The binder covered a lysine-rich helix of the target, the loops at either end of it, and the strands alongside. The target was disease resistance protein RGA5-like isoform X1 from Diospyros lotus, possibly just one domain of it, and the binder was an antibody Fv.

Target sequence: MIRAGQDKKQRIVIKLTMKSPKDRSKAMTIATKAAVSGNVSVKFEGEEKDKLVVIGNRVDHTALMKLLRKKVDRHASLEEVKEVEDIPA

Starting binder: VH: EVQLVESGAEVKKPGSSVKVSCMASGGTYRLYDDSWVRQAPGQGLEWMGGINHSSGRTNYAQKFQGRVTITADASTSTVYMELSSLRSEDTAVYYCAREIIAINGKPGVDGMDVWGQGTTVTVSS VL: QSALTQPASLSGSPGQSITISCSGSSSNIGDGNFVSWYQQHPGKAPKLIIYDVSNRPSGVSDRLSGSKSGTTASLTISGLQAEDEADYYCSSLDSNDNDVFGGGTKLTVL

Predicted structure:
Amino acid sequence: MIRAGQDKKQRIVIKLTMKSPKDRSKAMTIATKAAVSGNVSVKFEGEEKDKLVVIGNRVDHTALMKLLRKKVDRHASLEEVKEVEDIPA
Amino acid sequence: EVQLVESGAEVKKPGSSVKVSCMASGGTYRLYDDSWVRQAPGQGLEWMGGINHSSGRTNYAQKFQGRVTITADASTSTVYMELSSLRSEDTAVYYCAREIIAINGKPGVDGMDVWGQGTTVTVSS
Amino acid sequence: QSALTQPASLSGSPGQSITISCSGSSSNIGDGNFVSWYQQHPGKAPKLIIYDVSNRPSGVSDRLSGSKSGTTASLTISGLQAEDEADYYCSSLDSNDNDVFGGGTKLTVL
Repeated sequence: MIRAGQDKKQRIVIKLTMKSPKDRSKAMTIATKAAVSGNVSVKFEGEEKDKLVVIGNRVDHTALMKLLRKKVDRHASLEEVKEVEDIPA
Repeated sequence: EVQLVESGAEVKKPGSSVKVSCMASGGTYRLYDDSWVRQAPGQGLEWMGGINHSSGRTNYAQKFQGRVTITADASTSTVYMELSSLRSEDTAVYYCAREIIAINGKPGVDGMDVWGQGTTVTVSS
Repeated sequence: QSALTQPASLSGSPGQSITISCSGSSSNIGDGNFVSWYQQHPGKAPKLIIYDVSNRPSGVSDRLSGSKSGTTASLTISGLQAEDEADYYCSSLDSNDNDVFGGGTKLTVL
């Protein structure tokens, strides 16, 4: 018997104020490591490219926000957390 | 609307273990963190450890030196704290507390905004 | 010994303002704006009153305000009322990203 089903991915949107390209690189690195499974999509969105978008399984939102606020922007704020359809890697 | 209901009071002998449960009722969200915080009589709040339910990550305060274990059962919406090798100074009220990460796609507050009623654990000979 | 230092007690008269300090270090309060405040009345569980330094949860009076400067966080209660008499705890993250509470402040309204 084959069980059908897939884990739901989470979409997380974080607003960041980044002062330099170095901050942007740190944010990408931190976000890439946030998913337990390691299968994560990370990009910047918005007119000012100030919204970090993380899509992945079983993302540790608390750990992610702690690292971003400590290493990138102490005012980083969580704007969206929701479940989305699985997206092929 | 979410309530955390803890298990009943316990009286324990030194050297034994205690396992306190904390069950969510009135609404369950899968995106939350739970912590255990204790308060000895007349003393302040002391964070013991926590669990992120999305990742399964646990963190523990150094003071408890591997004596505390936090586990969860998603099917019953219950989180547990087990403290072993009990001493008289472990006599305290034990609170579970929850940070709700998201409600219906919108962020919750960044803090422990839901608390259980507390479980009194008394350690005496 | 807590990494976050609060005065053990403070008092004020009805209608006055009072400020409770929470002194930490560059590795906790000075890092990341992870500062919360909790109010606890006798026999009750703590209640979150301030998060992220200065934000109030829904239902918390605007007489309560939070701030920080460097490694010290502050809770200010204006228009002091009898129901403000309680214990107050600050909280932050330590260098291991574990939560830590201050020692607490007993506020008396005289």

Binder residues are marked HC (heavy chain) or LC (light chain) and numbered sequentially along each chain; unmarked residues belong to the target. All structures and changes in binding came from computation, not experiment.

At the start, CDR-H2 gathered around Asp60, CDR-H3 reached Arg69 and the strand from Leu78 to Val81, and the light chain faced Lys66 through Lys70 and the following loop. Each candidate was compared with the parent, the best design up to that point.

LC Asp97→Leu, in CDR-L3, gave a large predicted gain. The aspartate had formed a salt bridge with Lys70 and a backbone hydrogen bond to Lys66, whereas leucine lay against Ala63, Leu67 and Lys70. Covering this nonpolar part of the helix was probably worth more than an exposed ion pair, although the pose also shifted and HC Glu99 paired with Lys66. This candidate became the parent.

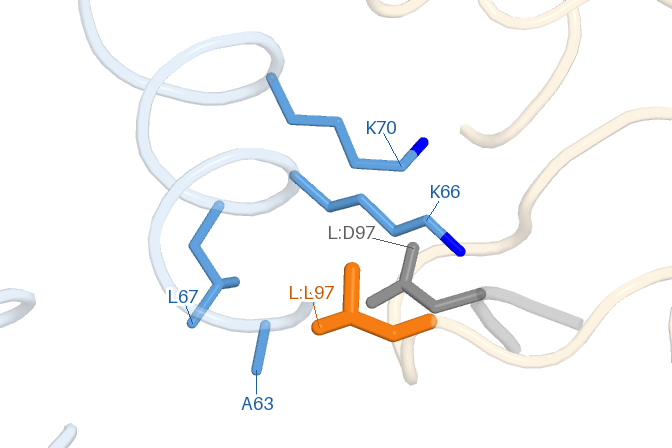
LC Asp97→Leu beside Ala63, Lys66, Leu67 and Lys70, with the old side chain gray, the new one orange and target residues blue. Dashes in these pictures mark polar contacts in a single prediction; only those that persist from model to model count as bonds in the text.

With HC Ser54→Tyr and LC Gly32→Ser together, the modelled interface improved. In CDR-H2, tyrosine gave up a hydrogen bond to the Val59 backbone but spread across Gln10, Arg58, Val59 and His61. In CDR-L1, serine rested against Lys70, where glycine had only grazed Arg69. Either added contact could have helped, and both edits were carried forward.

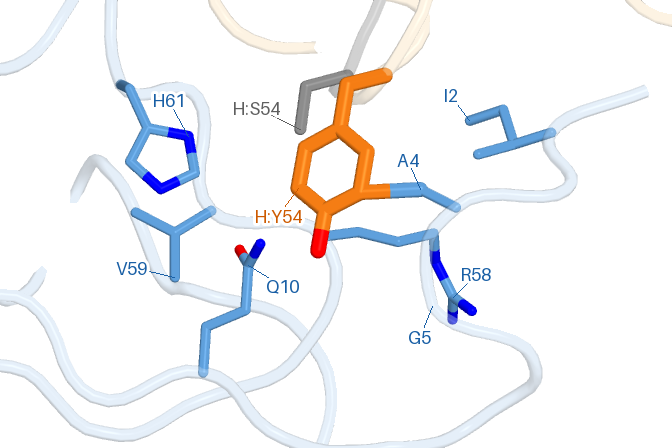
HC Ser54→Tyr near Gln10, Arg58, Val59 and His61.

Predicted affinity was lower after HC Leu31→Lys in CDR-H1. Leucine had leaned on His61, while lysine merely brushed His61 and Val81. A flexible, charged side chain apparently covered this spot less well, and the parent stayed.

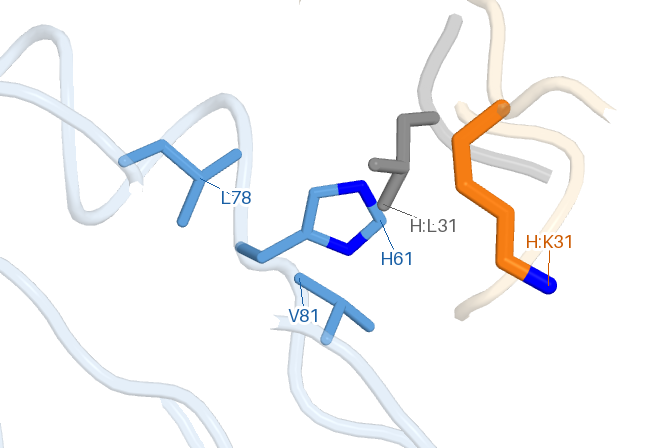
HC Leu31→Lys near His61, Leu78 and Val81.

The pair LC Ser32→Arg and LC Ser95→Phe produced a large predicted loss. Arginine extended beyond Lys70 to hydrogen-bond with the backbone of Lys71 and Val72, but brought its positive charge near Lys26. Phenylalanine, in CDR-L3, made fuller contact with Lys70 than serine had. Meanwhile, Lys70 lost its salt bridge with LC Asp31 and its hydrogen bond to the LC Leu93 backbone. Repulsion or crowding may have been responsible, and neither edit was kept.

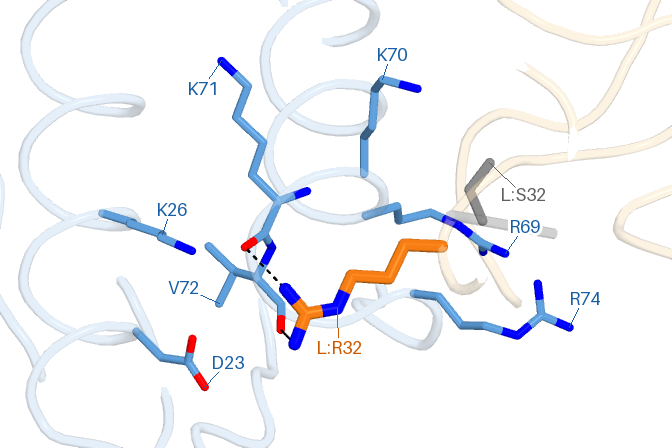
LC Ser32→Arg among Lys26, Lys70, Lys71 and Val72.

Predicted binding was sharply reduced by HC Arg57→Leu with LC Leu93→Pro. The CDR-H2 arginine had formed a salt bridge with Asp60, while the CDR-L3 leucine had touched Lys66 and hydrogen-bonded to Lys70 through its backbone. Leucine cannot replace a charge, and proline constrains a loop. The candidate could not be placed reliably on the target, so its contacts were unknown, and it was dropped.

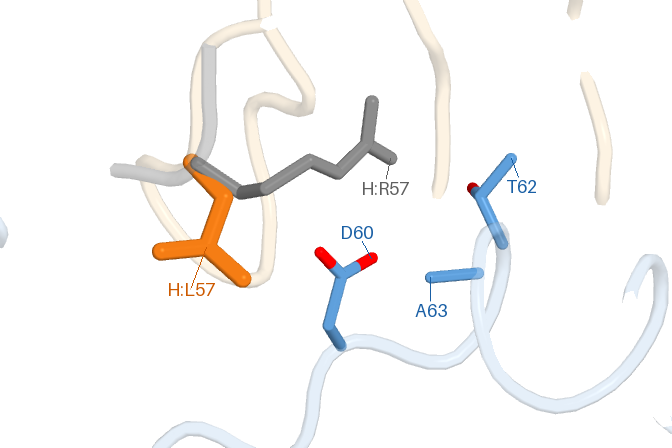
HC Arg57→Leu near Asp60, Thr62 and Ala63, with the candidate laid onto the parent's pose.

HC Asp113→Gly left predicted binding essentially unchanged. Neither residue at this CDR-H3 position made a consistent contact with the target, which probably explained the indifference. The parent kept its aspartate.

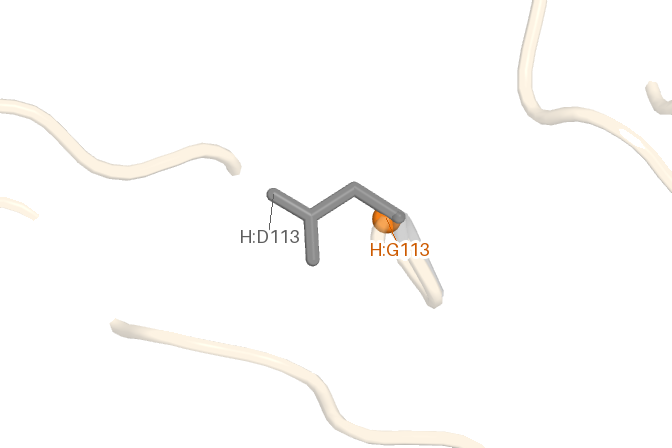
HC Asp113→Gly, with no target residue close enough to be drawn.

HC Tyr54→Leu brought a predicted gain. Leucine stayed against Gln10 and Arg58 but let go of Val59 and His61. Elsewhere, HC Ile101 picked up Met65 and Leu78, and HC Asn104 hydrogen-bonded to Glu79, though HC Asp33 lost its bonds to Thr62 and Lys66. The more compact side chain may have let CDR-H3 settle against the helix and strand. This candidate became the parent.

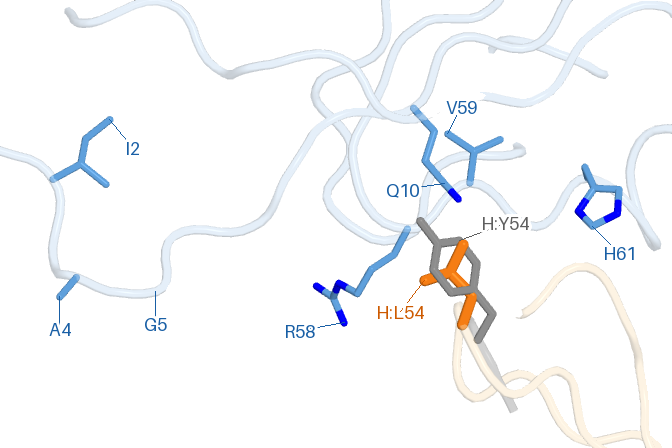
HC Tyr54→Leu near Gln10, Arg58, Val59 and His61.

The modelled interface deteriorated with LC Asp31→Glu in CDR-L1. Glutamate preserved the salt bridge to Lys70 and added another to Lys71, so the contacts did not explain the result. A longer side chain may simply cost more to hold still. The aspartate was retained.

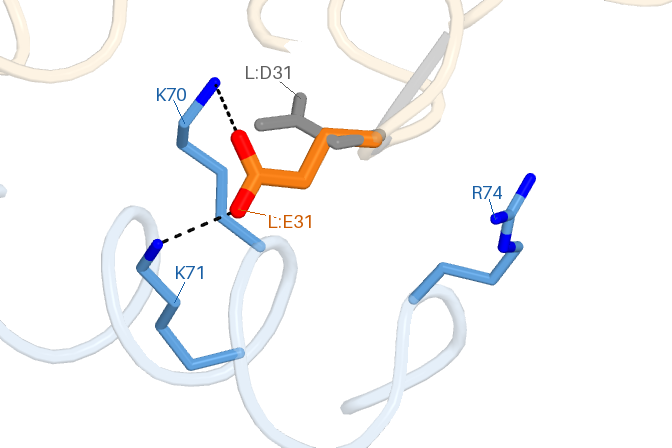
LC Asp31→Glu beside Lys70, Lys71 and Arg74.

Combining HC Ala102→Pro with LC Leu93→Gly made predicted affinity much lower. The CDR-H3 proline skimmed Leu78 just as alanine had, but glycine kept neither the leucine's contact with Lys66 nor its backbone bond to Lys70. The pose moved, and HC Ile101 left Thr62 and Met65. Losing the leucine was a plausible cause, though proline could also have distorted its loop. Both edits were discarded.

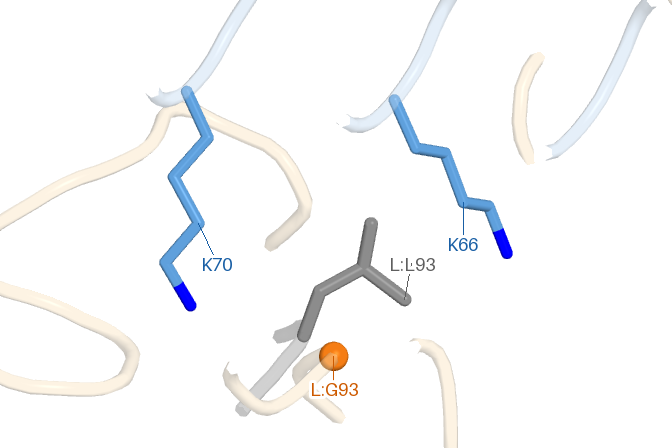
LC Leu93→Gly next to Lys66 and Lys70.

A large predicted loss followed HC Asn52→Tyr in CDR-H2. Asparagine had hydrogen-bonded to Asp60; tyrosine lay across Asp60, Thr62 and Ala63 without that bond. HC Leu31 also came away from His61, and HC Leu54 from Arg58. The ring seemed to trade a well-placed polar contact for disruptive bulk, and it was not kept.

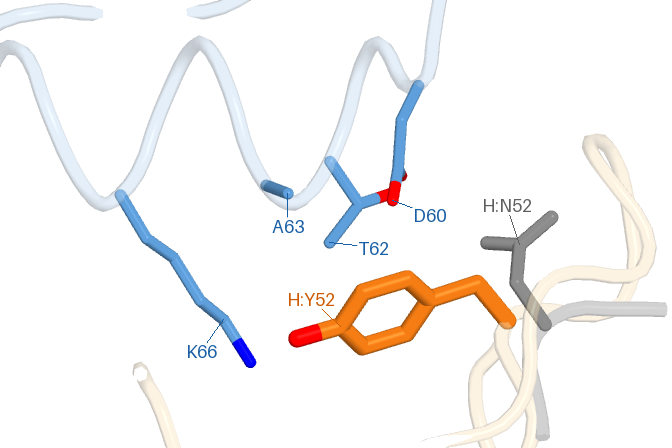
HC Asn52→Tyr near Asp60, Thr62 and Ala63, with the parent laid onto the candidate's pose.

For HC Asn52→Lys, predicted binding was greatly reduced. Lysine might have paired with Asp60, but it touched only Thr62. The hydrogen bond vanished, the pose shifted, and HC Leu31 and HC Leu54 lost the same contacts as before. Both replacements suggested that length and geometry mattered here, and the asparagine stayed.

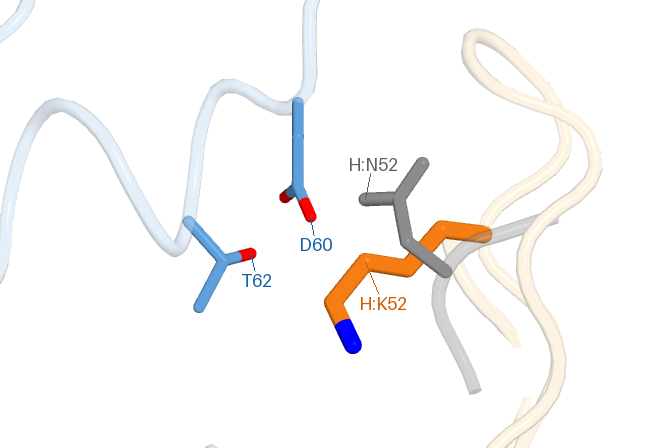
HC Asn52→Lys beside Asp60 and Thr62.

HC Arg57→Tyr caused the modelled interface to deteriorate severely. Tyrosine could not reproduce the salt bridge to Asp60, and no trustworthy binding arrangement emerged. As a lone edit, it pointed directly to the value of the arginine, which remained in the parent.

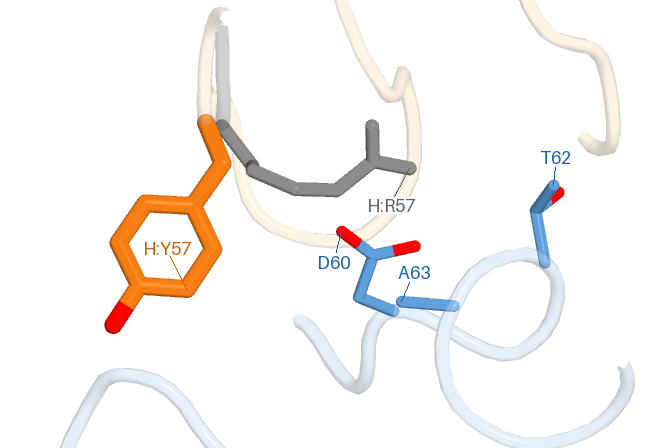
HC Arg57→Tyr near Asp60, Thr62 and Ala63, with the candidate laid onto the parent's pose.

Together, HC Asp33→Gln and HC Arg57→Asn gave lower predicted affinity. In CDR-H1, glutamine kept the contact with Thr62 and removed a negative charge close to Asp60. The new asparagine hydrogen-bonded to Asp60 in place of the salt bridge, while HC Asn52 switched its bond from Asp60 to Thr62. Keeping a polar partner or easing the repulsion may have made this loss milder than the one with HC Tyr57. Neither edit was carried forward.

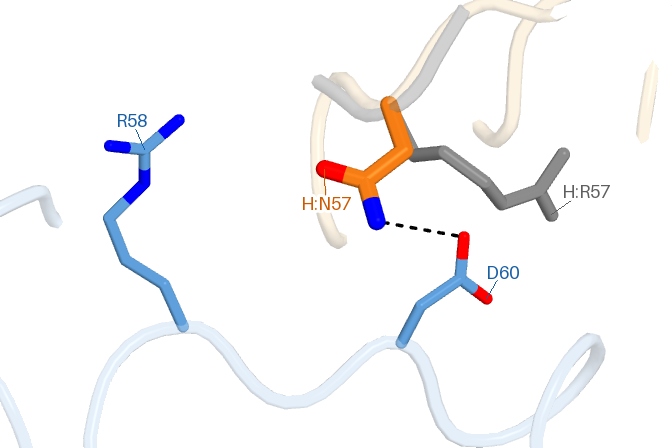
HC Arg57→Asn near Arg58 and Asp60, with the parent laid onto the candidate's pose.

HC Leu54→Ser, restoring the starting residue, led to a large predicted loss. Serine hydrogen-bonded to Gln10 and the Val59 backbone, replacing leucine's packing against Gln10 and Arg58. HC Ile101 lost Thr62 and Leu78, and HC Asn104 lost Glu79. As with tyrosine, CDR-H3 had less contact with the strand, suggesting that leucine helped seat the heavy chain as a whole. The leucine stayed.

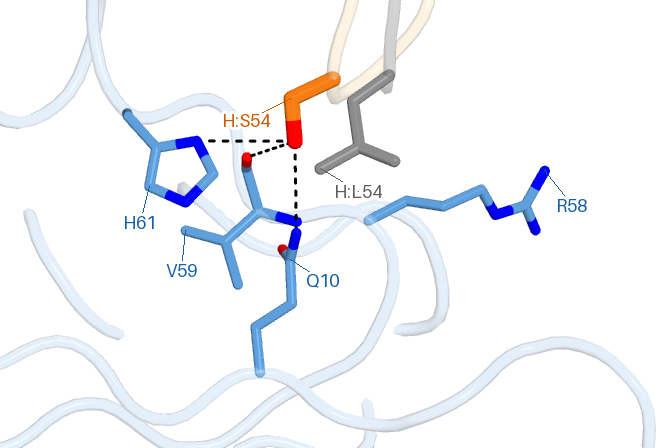
HC Leu54→Ser near Gln10, Arg58, Val59 and His61.

With HC Asp33→Leu and HC Ser55→Asp, predicted affinity was far lower. The original aspartate had touched Thr62, and the CDR-H2 serine had hydrogen-bonded to Asp60. The model could not settle on a dependable complex. Putting a carboxylate where a hydroxyl had served Asp60 was a likely source of repulsion, but the leucine's share could not be separated. The parent stood.

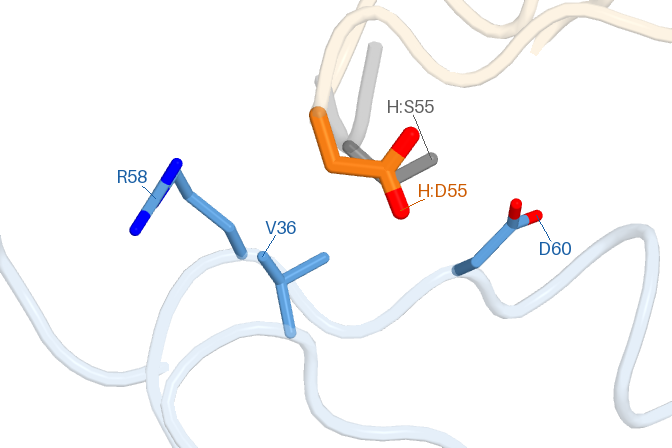
HC Ser55→Asp near Val36, Arg58 and Asp60, with the candidate laid onto the parent's pose.

The best design overall was the candidate made by HC Tyr54→Leu. It differed from the start by HC Ser54→Leu, LC Gly32→Ser and LC Asp97→Leu, although the serine's own contribution was never isolated. Its predicted binding was greatly improved over the start, and its interface was modelled with confidence.

Final binder: VH: EVQLVESGAEVKKPGSSVKVSCMASGGTYRLYDDSWVRQAPGQGLEWMGGINHLSGRTNYAQKFQGRVTITADASTSTVYMELSSLRSEDTAVYYCAREIIAINGKPGVDGMDVWGQGTTVTVSS VL: QSALTQPASLSGSPGQSITISCSGSSSNIGDSNFVSWYQQHPGKAPKLIIYDVSNRPSGVSDRLSGSKSGTTASLTISGLQAEDEADYYCSSLDSNLNDVFGGGTKLTVL

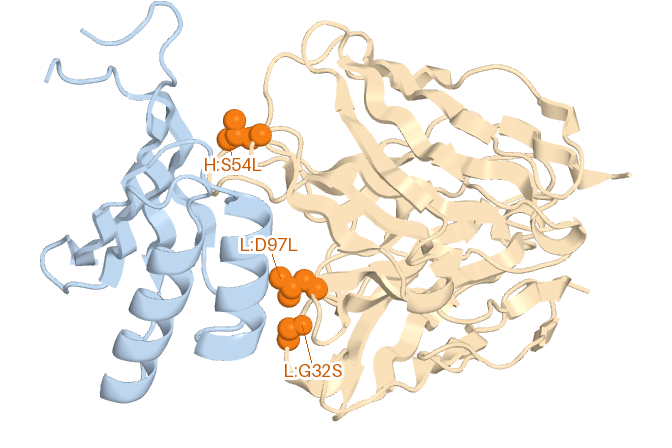
The whole final complex, with the target pale blue, the binder pale orange and side chains that differ from the start as orange spheres.

The predictions favored a binder that surrounded Asp60 with well-fitted polar partners: a short amide at HC 52, a positive charge at HC 57 and, less certainly, a hydroxyl at HC 55. They also favored leucine at LC 97 over Ala63 and Leu67, at HC 54 against Gln10 and Arg58, and at HC 31 beside His61. LC Leu93 against Lys66 appeared worth keeping, though it was only changed alongside other edits.

Along the helix, HC Glu99, HC Asp110 and LC Asp31 paired with Lys66, Arg69 and Lys70 respectively, while HC Ile101, HC Ile103 and HC Asn104 held the neighbouring strand. Of these, only LC 31 was varied, and it preferred the shorter acid. The predictions argued against long or bulky residues at HC 52, aromatic replacement of HC Arg57 and, more tentatively, added negative charge beside Asp60 or crowding around Lys70. An extra hydrogen bond or salt bridge did not by itself bring a predicted gain; the side chain also had to fit.